The target is a bacterial SpoVG family protein.

Target sequence: MKDAIISEIQIVPIKPKDGLVGFVSFVLNGWFYLGSIGIYTRLDGNYRLTYPTKDSRNIFYPINREISDAIEKQVIIKFEEVTKPYDRHYKVDSR

Starting nanobody, numbered sequentially: EVQLVESGGGLVQAGGSLRLSCVASGITVKGRFLAWYRQPPGNERDWVATIDLAGTNYADSVKGRFTVSRDNAKNTLYLQMNSLEPEDTATYYCWDARYKIWGQGTLVTVSS

All structures and binding outcomes here come from computational prediction, not from experiment.

## F33→E and D52→N

Problem: What do F33→E in the nanobody's CDR1 and D52→N in its CDR2 do together?

Solution: The variant underperforms badly in silico, and cannot be placed reliably on the target. Originally, F33 lies against target Q10, I11, V12, F23, V24 and S25, while D52 hydrogen-bonds to target S36. Burying a charge on that largely hydrophobic patch is probably costly, though either mutation could be responsible.

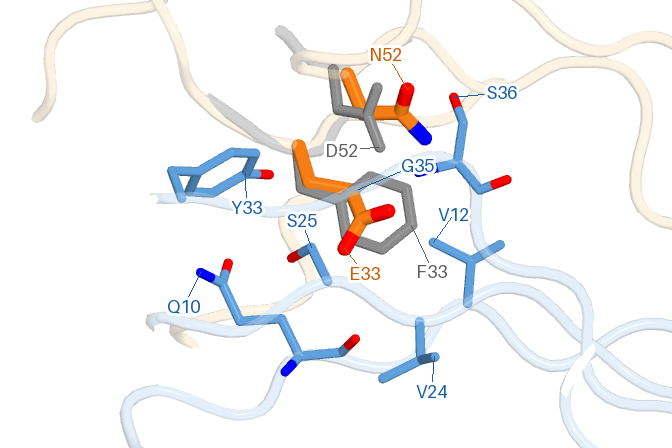
F33→E and D52→N laid onto the earlier pose near target V12, V24 and S36, with old side chains gray, new ones orange and target residues blue. Only one of the repeated predictions is pictured each time, with dashes for its possible hydrogen bonds; the text goes by what most predictions agree on, which may be fewer bonds.

## A97→T

Problem: How does A97→T in CDR3 fare?

Solution: It is expected to hurt. Alanine only grazes the target strand from Q10 to V12, whereas threonine hydrogen-bonds to Q10 and leans on I11. However, binder R98 loses its backbone hydrogen bond to Q10, and binder W95 leaves I11. The extra bulk may unsettle the loop.

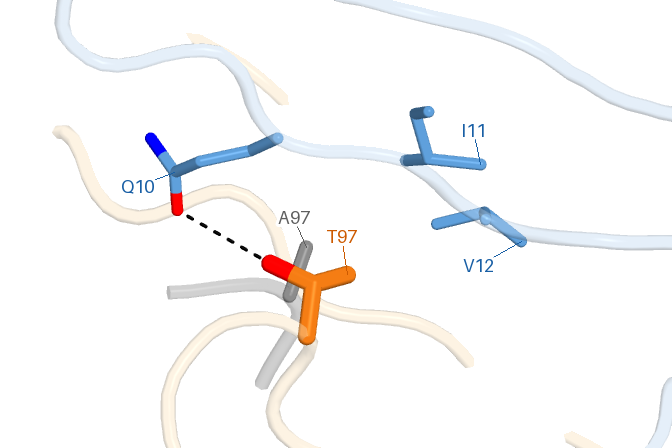
A97→T beside target Q10, I11 and V12.

## F33→M

Problem: What happens with F33→M in CDR1?

Solution: This variant is expected to be a stronger binder and becomes the incumbent. Methionine keeps target Q10, V12, F23 and V24 but gives up I11 and S25, while binder W95 and W102 gain target V92. A flexible hydrophobic chain may fit these strands better than a rigid ring.

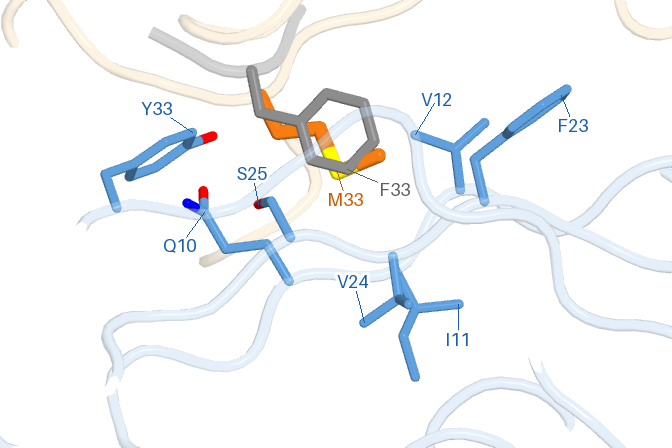
F33→M with target Q10, V12, F23 and V24.

## M33→F and L53→I

Problem: What if M33→F is paired with L53→I in CDR2?

Solution: The pair underperforms in silico. Phenylalanine regains target I11 and S25, and isoleucine rests on target Y33 just as leucine does. Binder D52 loses target Y33, and binder W95 loses target P13. The result fits a preference for methionine, but this variant cannot separate the mutations.

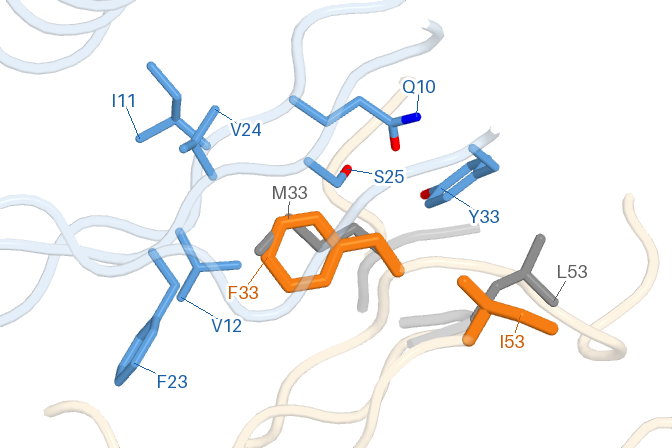
M33→F and L53→I near target V12, F23 and Y33.

## G31→R

Problem: What does G31→R do in CDR1?

Solution: Predicted binding is essentially unchanged, so the incumbent stays. Glycine merely brushes target Y33, while arginine forms a salt bridge with target E8. Binder R98 loses its own bridge to E8, so one arginine seems to take over the other's job.

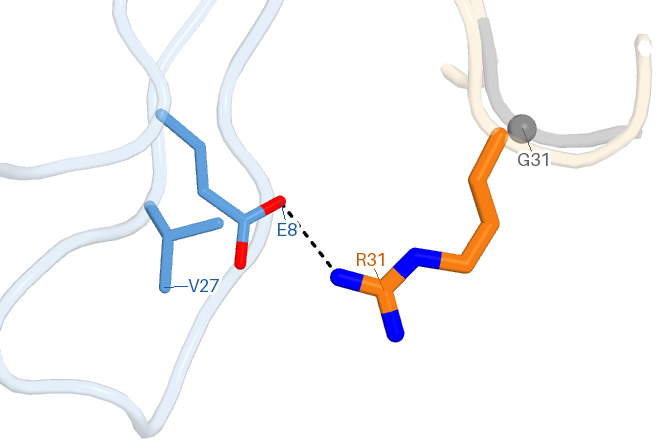
G31→R near target E8 and V27.

## V29→Y and K100→Q

Problem: How do V29→Y in CDR1 and K100→Q in CDR3 fare together?

Solution: They outperform the incumbent by a wide margin in silico, and both are carried forward. Unlike valine, tyrosine reaches the target, though it only skims Q10. Glutamine sits loosely by target K78 and V82, removing a positive charge near that lysine.

Binder G31 gains a backbone hydrogen bond to target Q10, and binder A97 settles against Q10. Binder N57's bond to target S36 and the tryptophan contacts with target V92 disappear. Less repulsion and better-seated loops could explain the gain, but neither mutation can be credited alone.

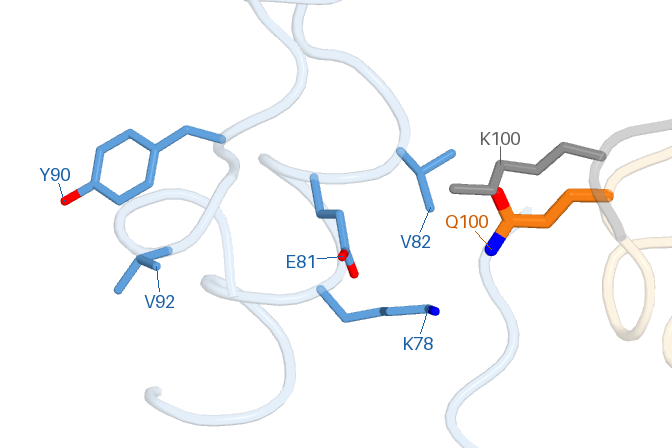
K100→Q near target K78 and V82.

## M33→Y

Problem: What follows from M33→Y in CDR1?

Solution: The variant is expected to be a much weaker binder. Tyrosine keeps methionine's contacts and adds target S25, but binder G55 loses its backbone hydrogen bond to target S36. The bulky ring may displace CDR2, and new hydrogen bonds elsewhere do not compensate.

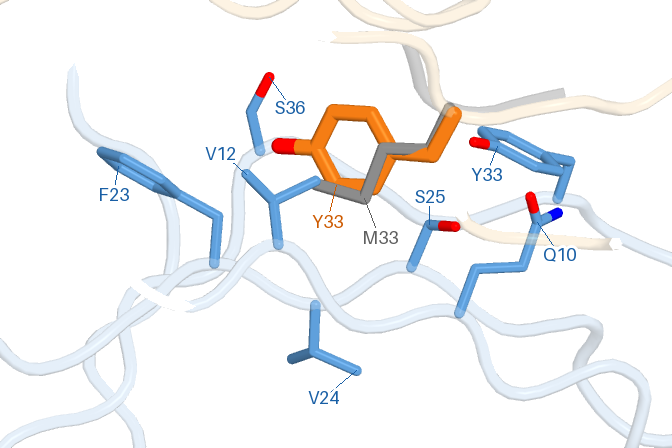
M33→Y among target V12, F23, V24 and S25.

## N57→A

Problem: Does N57→A in CDR2 make a difference?

Solution: It comes out about level in silico and is not kept. Alanine touches target F23 just as asparagine does. With the hydrogen bond to target S36 already absent in the incumbent, the amide seems to contribute little.

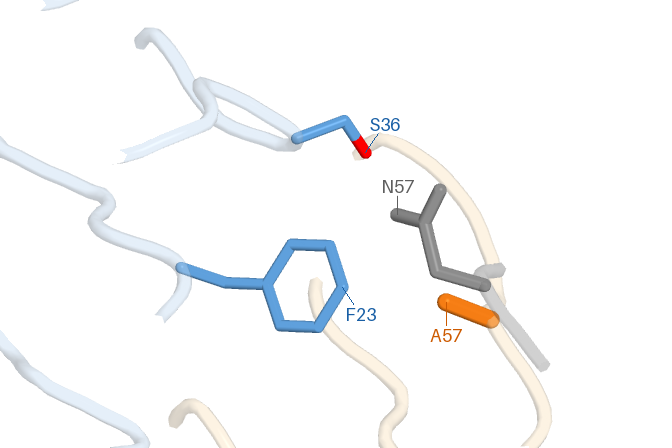
N57→A beside target F23 and S36.

## W95→S

Problem: What is the effect of W95→S in CDR3?

Solution: It is expected to weaken binding. Tryptophan has only glancing contact with target I11 and V12, and serine has no lasting contact. Binder R98 again loses its backbone bond to target Q10, suggesting that the large ring helps support the loop.

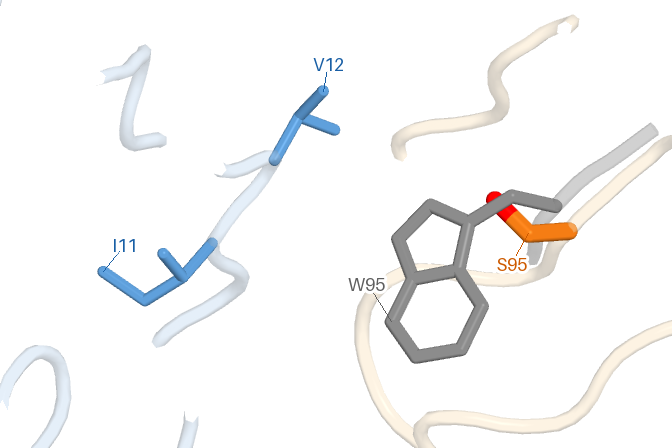
W95→S near target I11 and V12.

## A35→I and A97→I

Problem: What do A35→I in CDR1 and A97→I in CDR3 do together?

Solution: They are expected to hurt severely, and no dependable binding position emerges. In the incumbent, A35 sits against target V12 and A97 against target Q10. Branched side chains may crowd this strand, though the blame could lie with either or both.

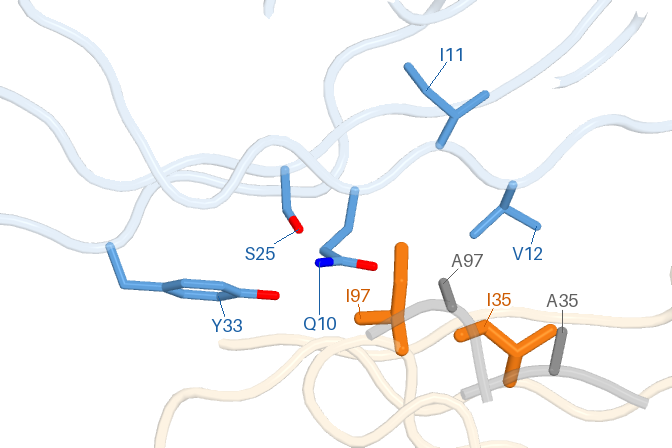
A35→I and A97→I near target Q10, I11 and V12.

## D52→I

Problem: How does D52→I in CDR2 compare with the incumbent?

Solution: It underperforms heavily in silico. Aspartate hydrogen-bonds to both the backbone and side chain of target S36, whereas isoleucine only touches target G35. Binder A54 and G55 also lose their hold on this target loop, suggesting that a polar anchor at 52 positions its neighbours.

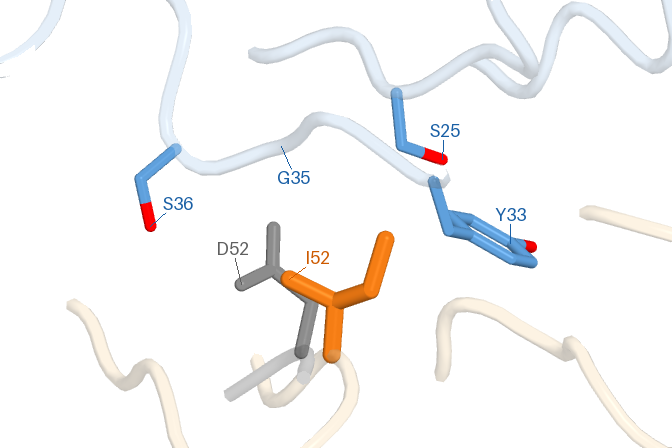
D52→I beside target Y33, G35 and S36.

## M33→F

Problem: What does M33→F do on its own?

Solution: A weaker binder is expected. Both residues touch target Q10, V12, F23 and V24 and make a backbone hydrogen bond to Q10, so the contacts do not explain the difference. Methionine has now come out ahead in different backgrounds, perhaps through a better fit.

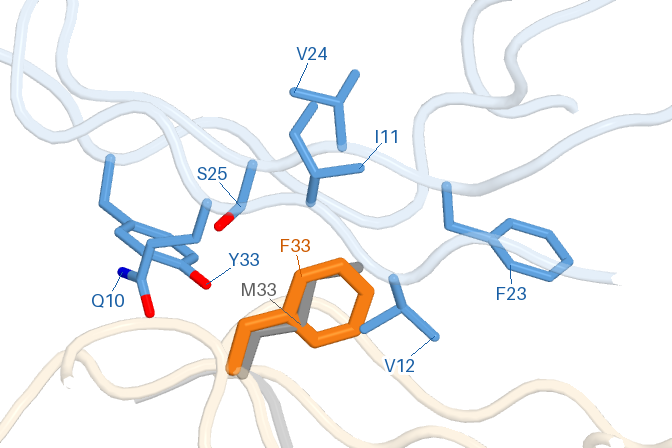
M33→F with target Q10, V12, F23 and V24.

## D52→E

Problem: What about D52→E in CDR2?

Solution: The prediction hardly moves, and aspartate stays. Glutamate keeps the hydrogen bond to the backbone of target S36 and trades the bond to its side chain for one to target Y33. Binder A54 replaces G55 in bonding to S36. The longer acid appears to serve as an equivalent anchor.

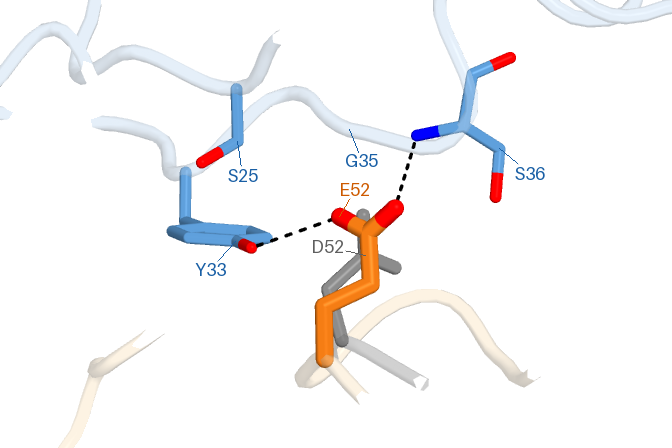
D52→E beside target Y33, G35 and S36.

## R32→F and D52→P

Problem: What comes of R32→F in CDR1 with D52→P in CDR2?

Solution: The variant is expected to be a far weaker binder, and its placement is uncertain. R32 has only a faint contact with target Q10 to lose, whereas proline cannot reproduce aspartate's bonds to target S36. That makes proline the likelier cause, although phenylalanine may contribute.

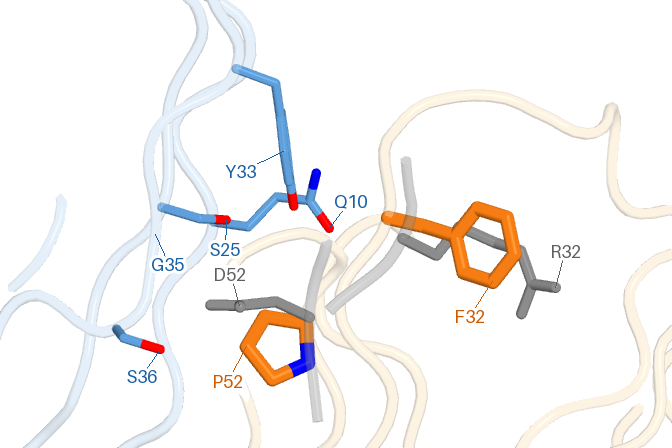
R32→F and D52→P near target Q10, G35 and S36.

## N57→D

Problem: How does N57→D in CDR2 fare?

Solution: It is expected to neither help nor hurt, and is not adopted. Aspartate keeps the contact with target F23, though binder D52 loses its bond to the side chain of target S36. Together with the alanine result, this suggests a tolerant position.

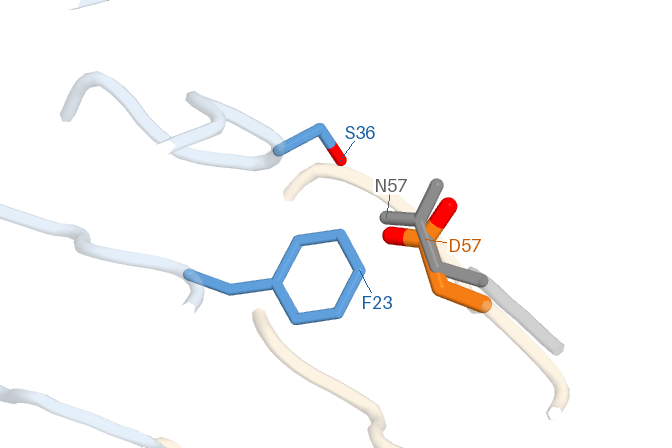
N57→D beside target F23 and S36.

## A35→F

Problem: What happens with A35→F in CDR1?

Solution: It falls far behind in silico, with no convincing bound arrangement. Alanine's methyl group sits directly against target V12. There is probably no room for a ring, even though the chemistry is hydrophobic on both sides.

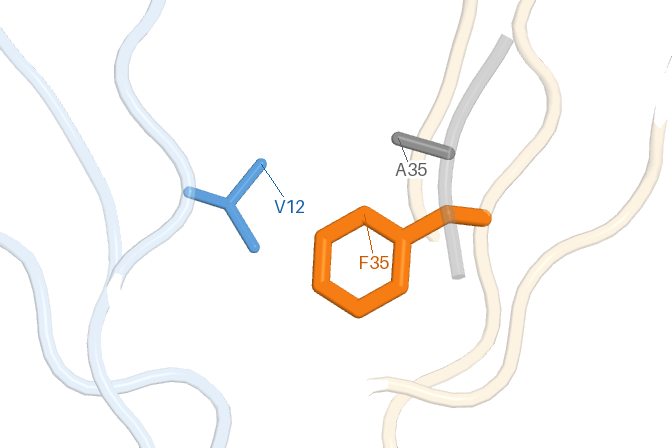
A35→F next to target V12.

## A97→M

Problem: What does A97→M do in CDR3?

Solution: It is expected to hurt a great deal. Methionine reaches beyond target Q10 to I11 and K78, but binder R98 loses both its packing and its backbone bond with Q10. As with threonine, a larger residue seems to gain contacts at its neighbour's expense.

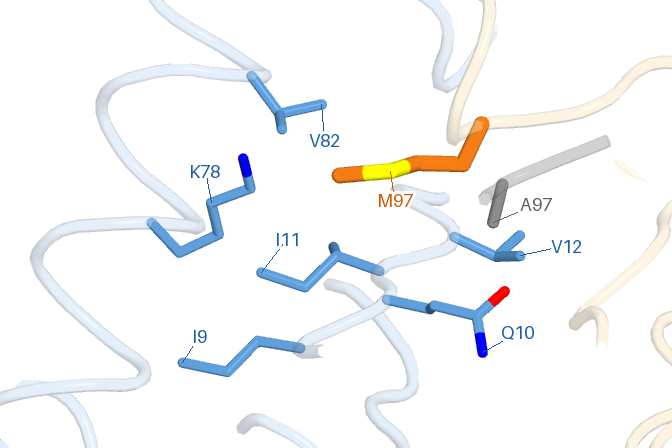
A97→M near target Q10, I11 and K78.

## G31→R with Y29 and Q100 present

Problem: How does G31→R fare on the current incumbent?

Solution: It outperforms in silico and becomes the new incumbent. Arginine keeps glycine's backbone hydrogen bond to target Q10 and adds a salt bridge to target E8. This time binder R98 gives up nothing, which may explain why a previously neutral mutation now helps.

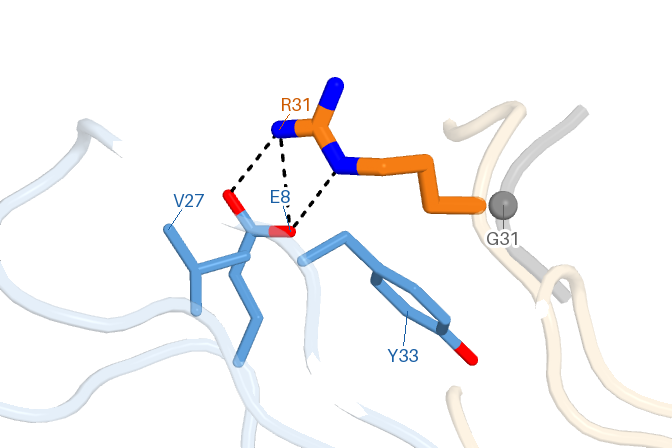
G31→R near target E8, V27 and Y33.

## D52→N and R98→K

Problem: What is the effect of D52→N in CDR2 with R98→K in CDR3?

Solution: The pair is expected to bind more weakly, so the incumbent stands. Lysine preserves arginine's contacts with target Q10. Asparagine loses the hydrogen bonds to target S36 and only hovers near it and target Y33. This points to position 52, without isolating it.

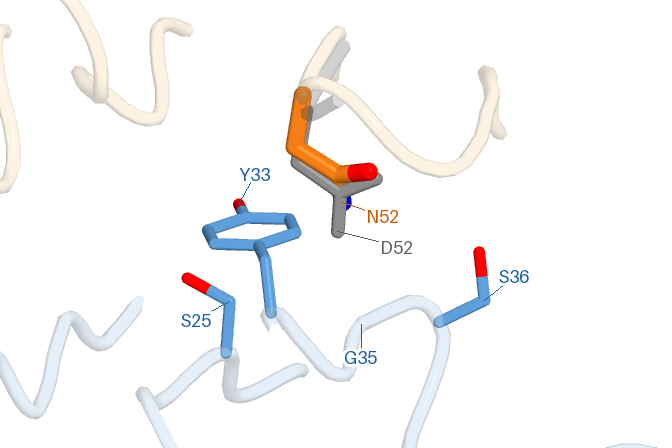
D52→N beside target Y33, G35 and S36.

## What this target wants

The best design carries V29→Y, G31→R, F33→M and K100→Q. It is expected to be a much stronger binder than the starting nanobody, and its interface is predicted with confidence.

Final sequence: EVQLVESGGGLVQAGGSLRLSCVASGITYKRRMLAWYRQPPGNERDWVATIDLAGTNYADSVKGRFTVSRDNAKNTLYLQMNSLEPEDTATYYCWDARYQIWGQGTLVTVSS

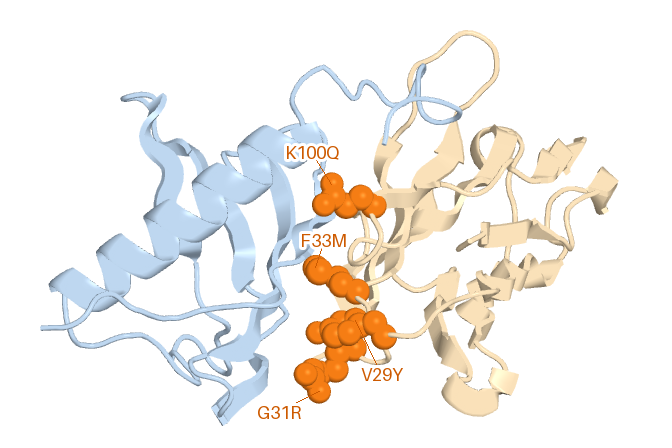
The final complex, with the target pale blue, the binder pale orange and the side chains that differ from the start as orange spheres.

The predictions favor a close hydrophobic fit around target V12 and F23, supplied by binder M33, A35, Y37, W47 and T50. Methionine suits position 33 better than phenylalanine or tyrosine, and position 35 does best as alanine.

Along the target strand containing Q10, they favor backbone hydrogen bonds from binder R31, M33 and R98. Alanine at 97 and tryptophan at 95 appear to preserve CDR3's hold there. At the target's G35 and S36 loop, binder position 52 does best with aspartate or glutamate, while 57 tolerates alanine or aspartate.

Around the edges, complementary charges appear useful. Binder R31 pairs with target E8, and framework E44 and D60 pair with target K15 and K17, though these framework positions are untested. Binder Y29, which ends up hydrogen-bonded to target E8, and neutral Q100 near target K78 are favored as a pair.

The predictions argue against bulk at 35 or 97, aromatic rings at 33 and a nonpolar residue at 52, and they warn against adding contacts at the cost of existing backbone hydrogen bonds.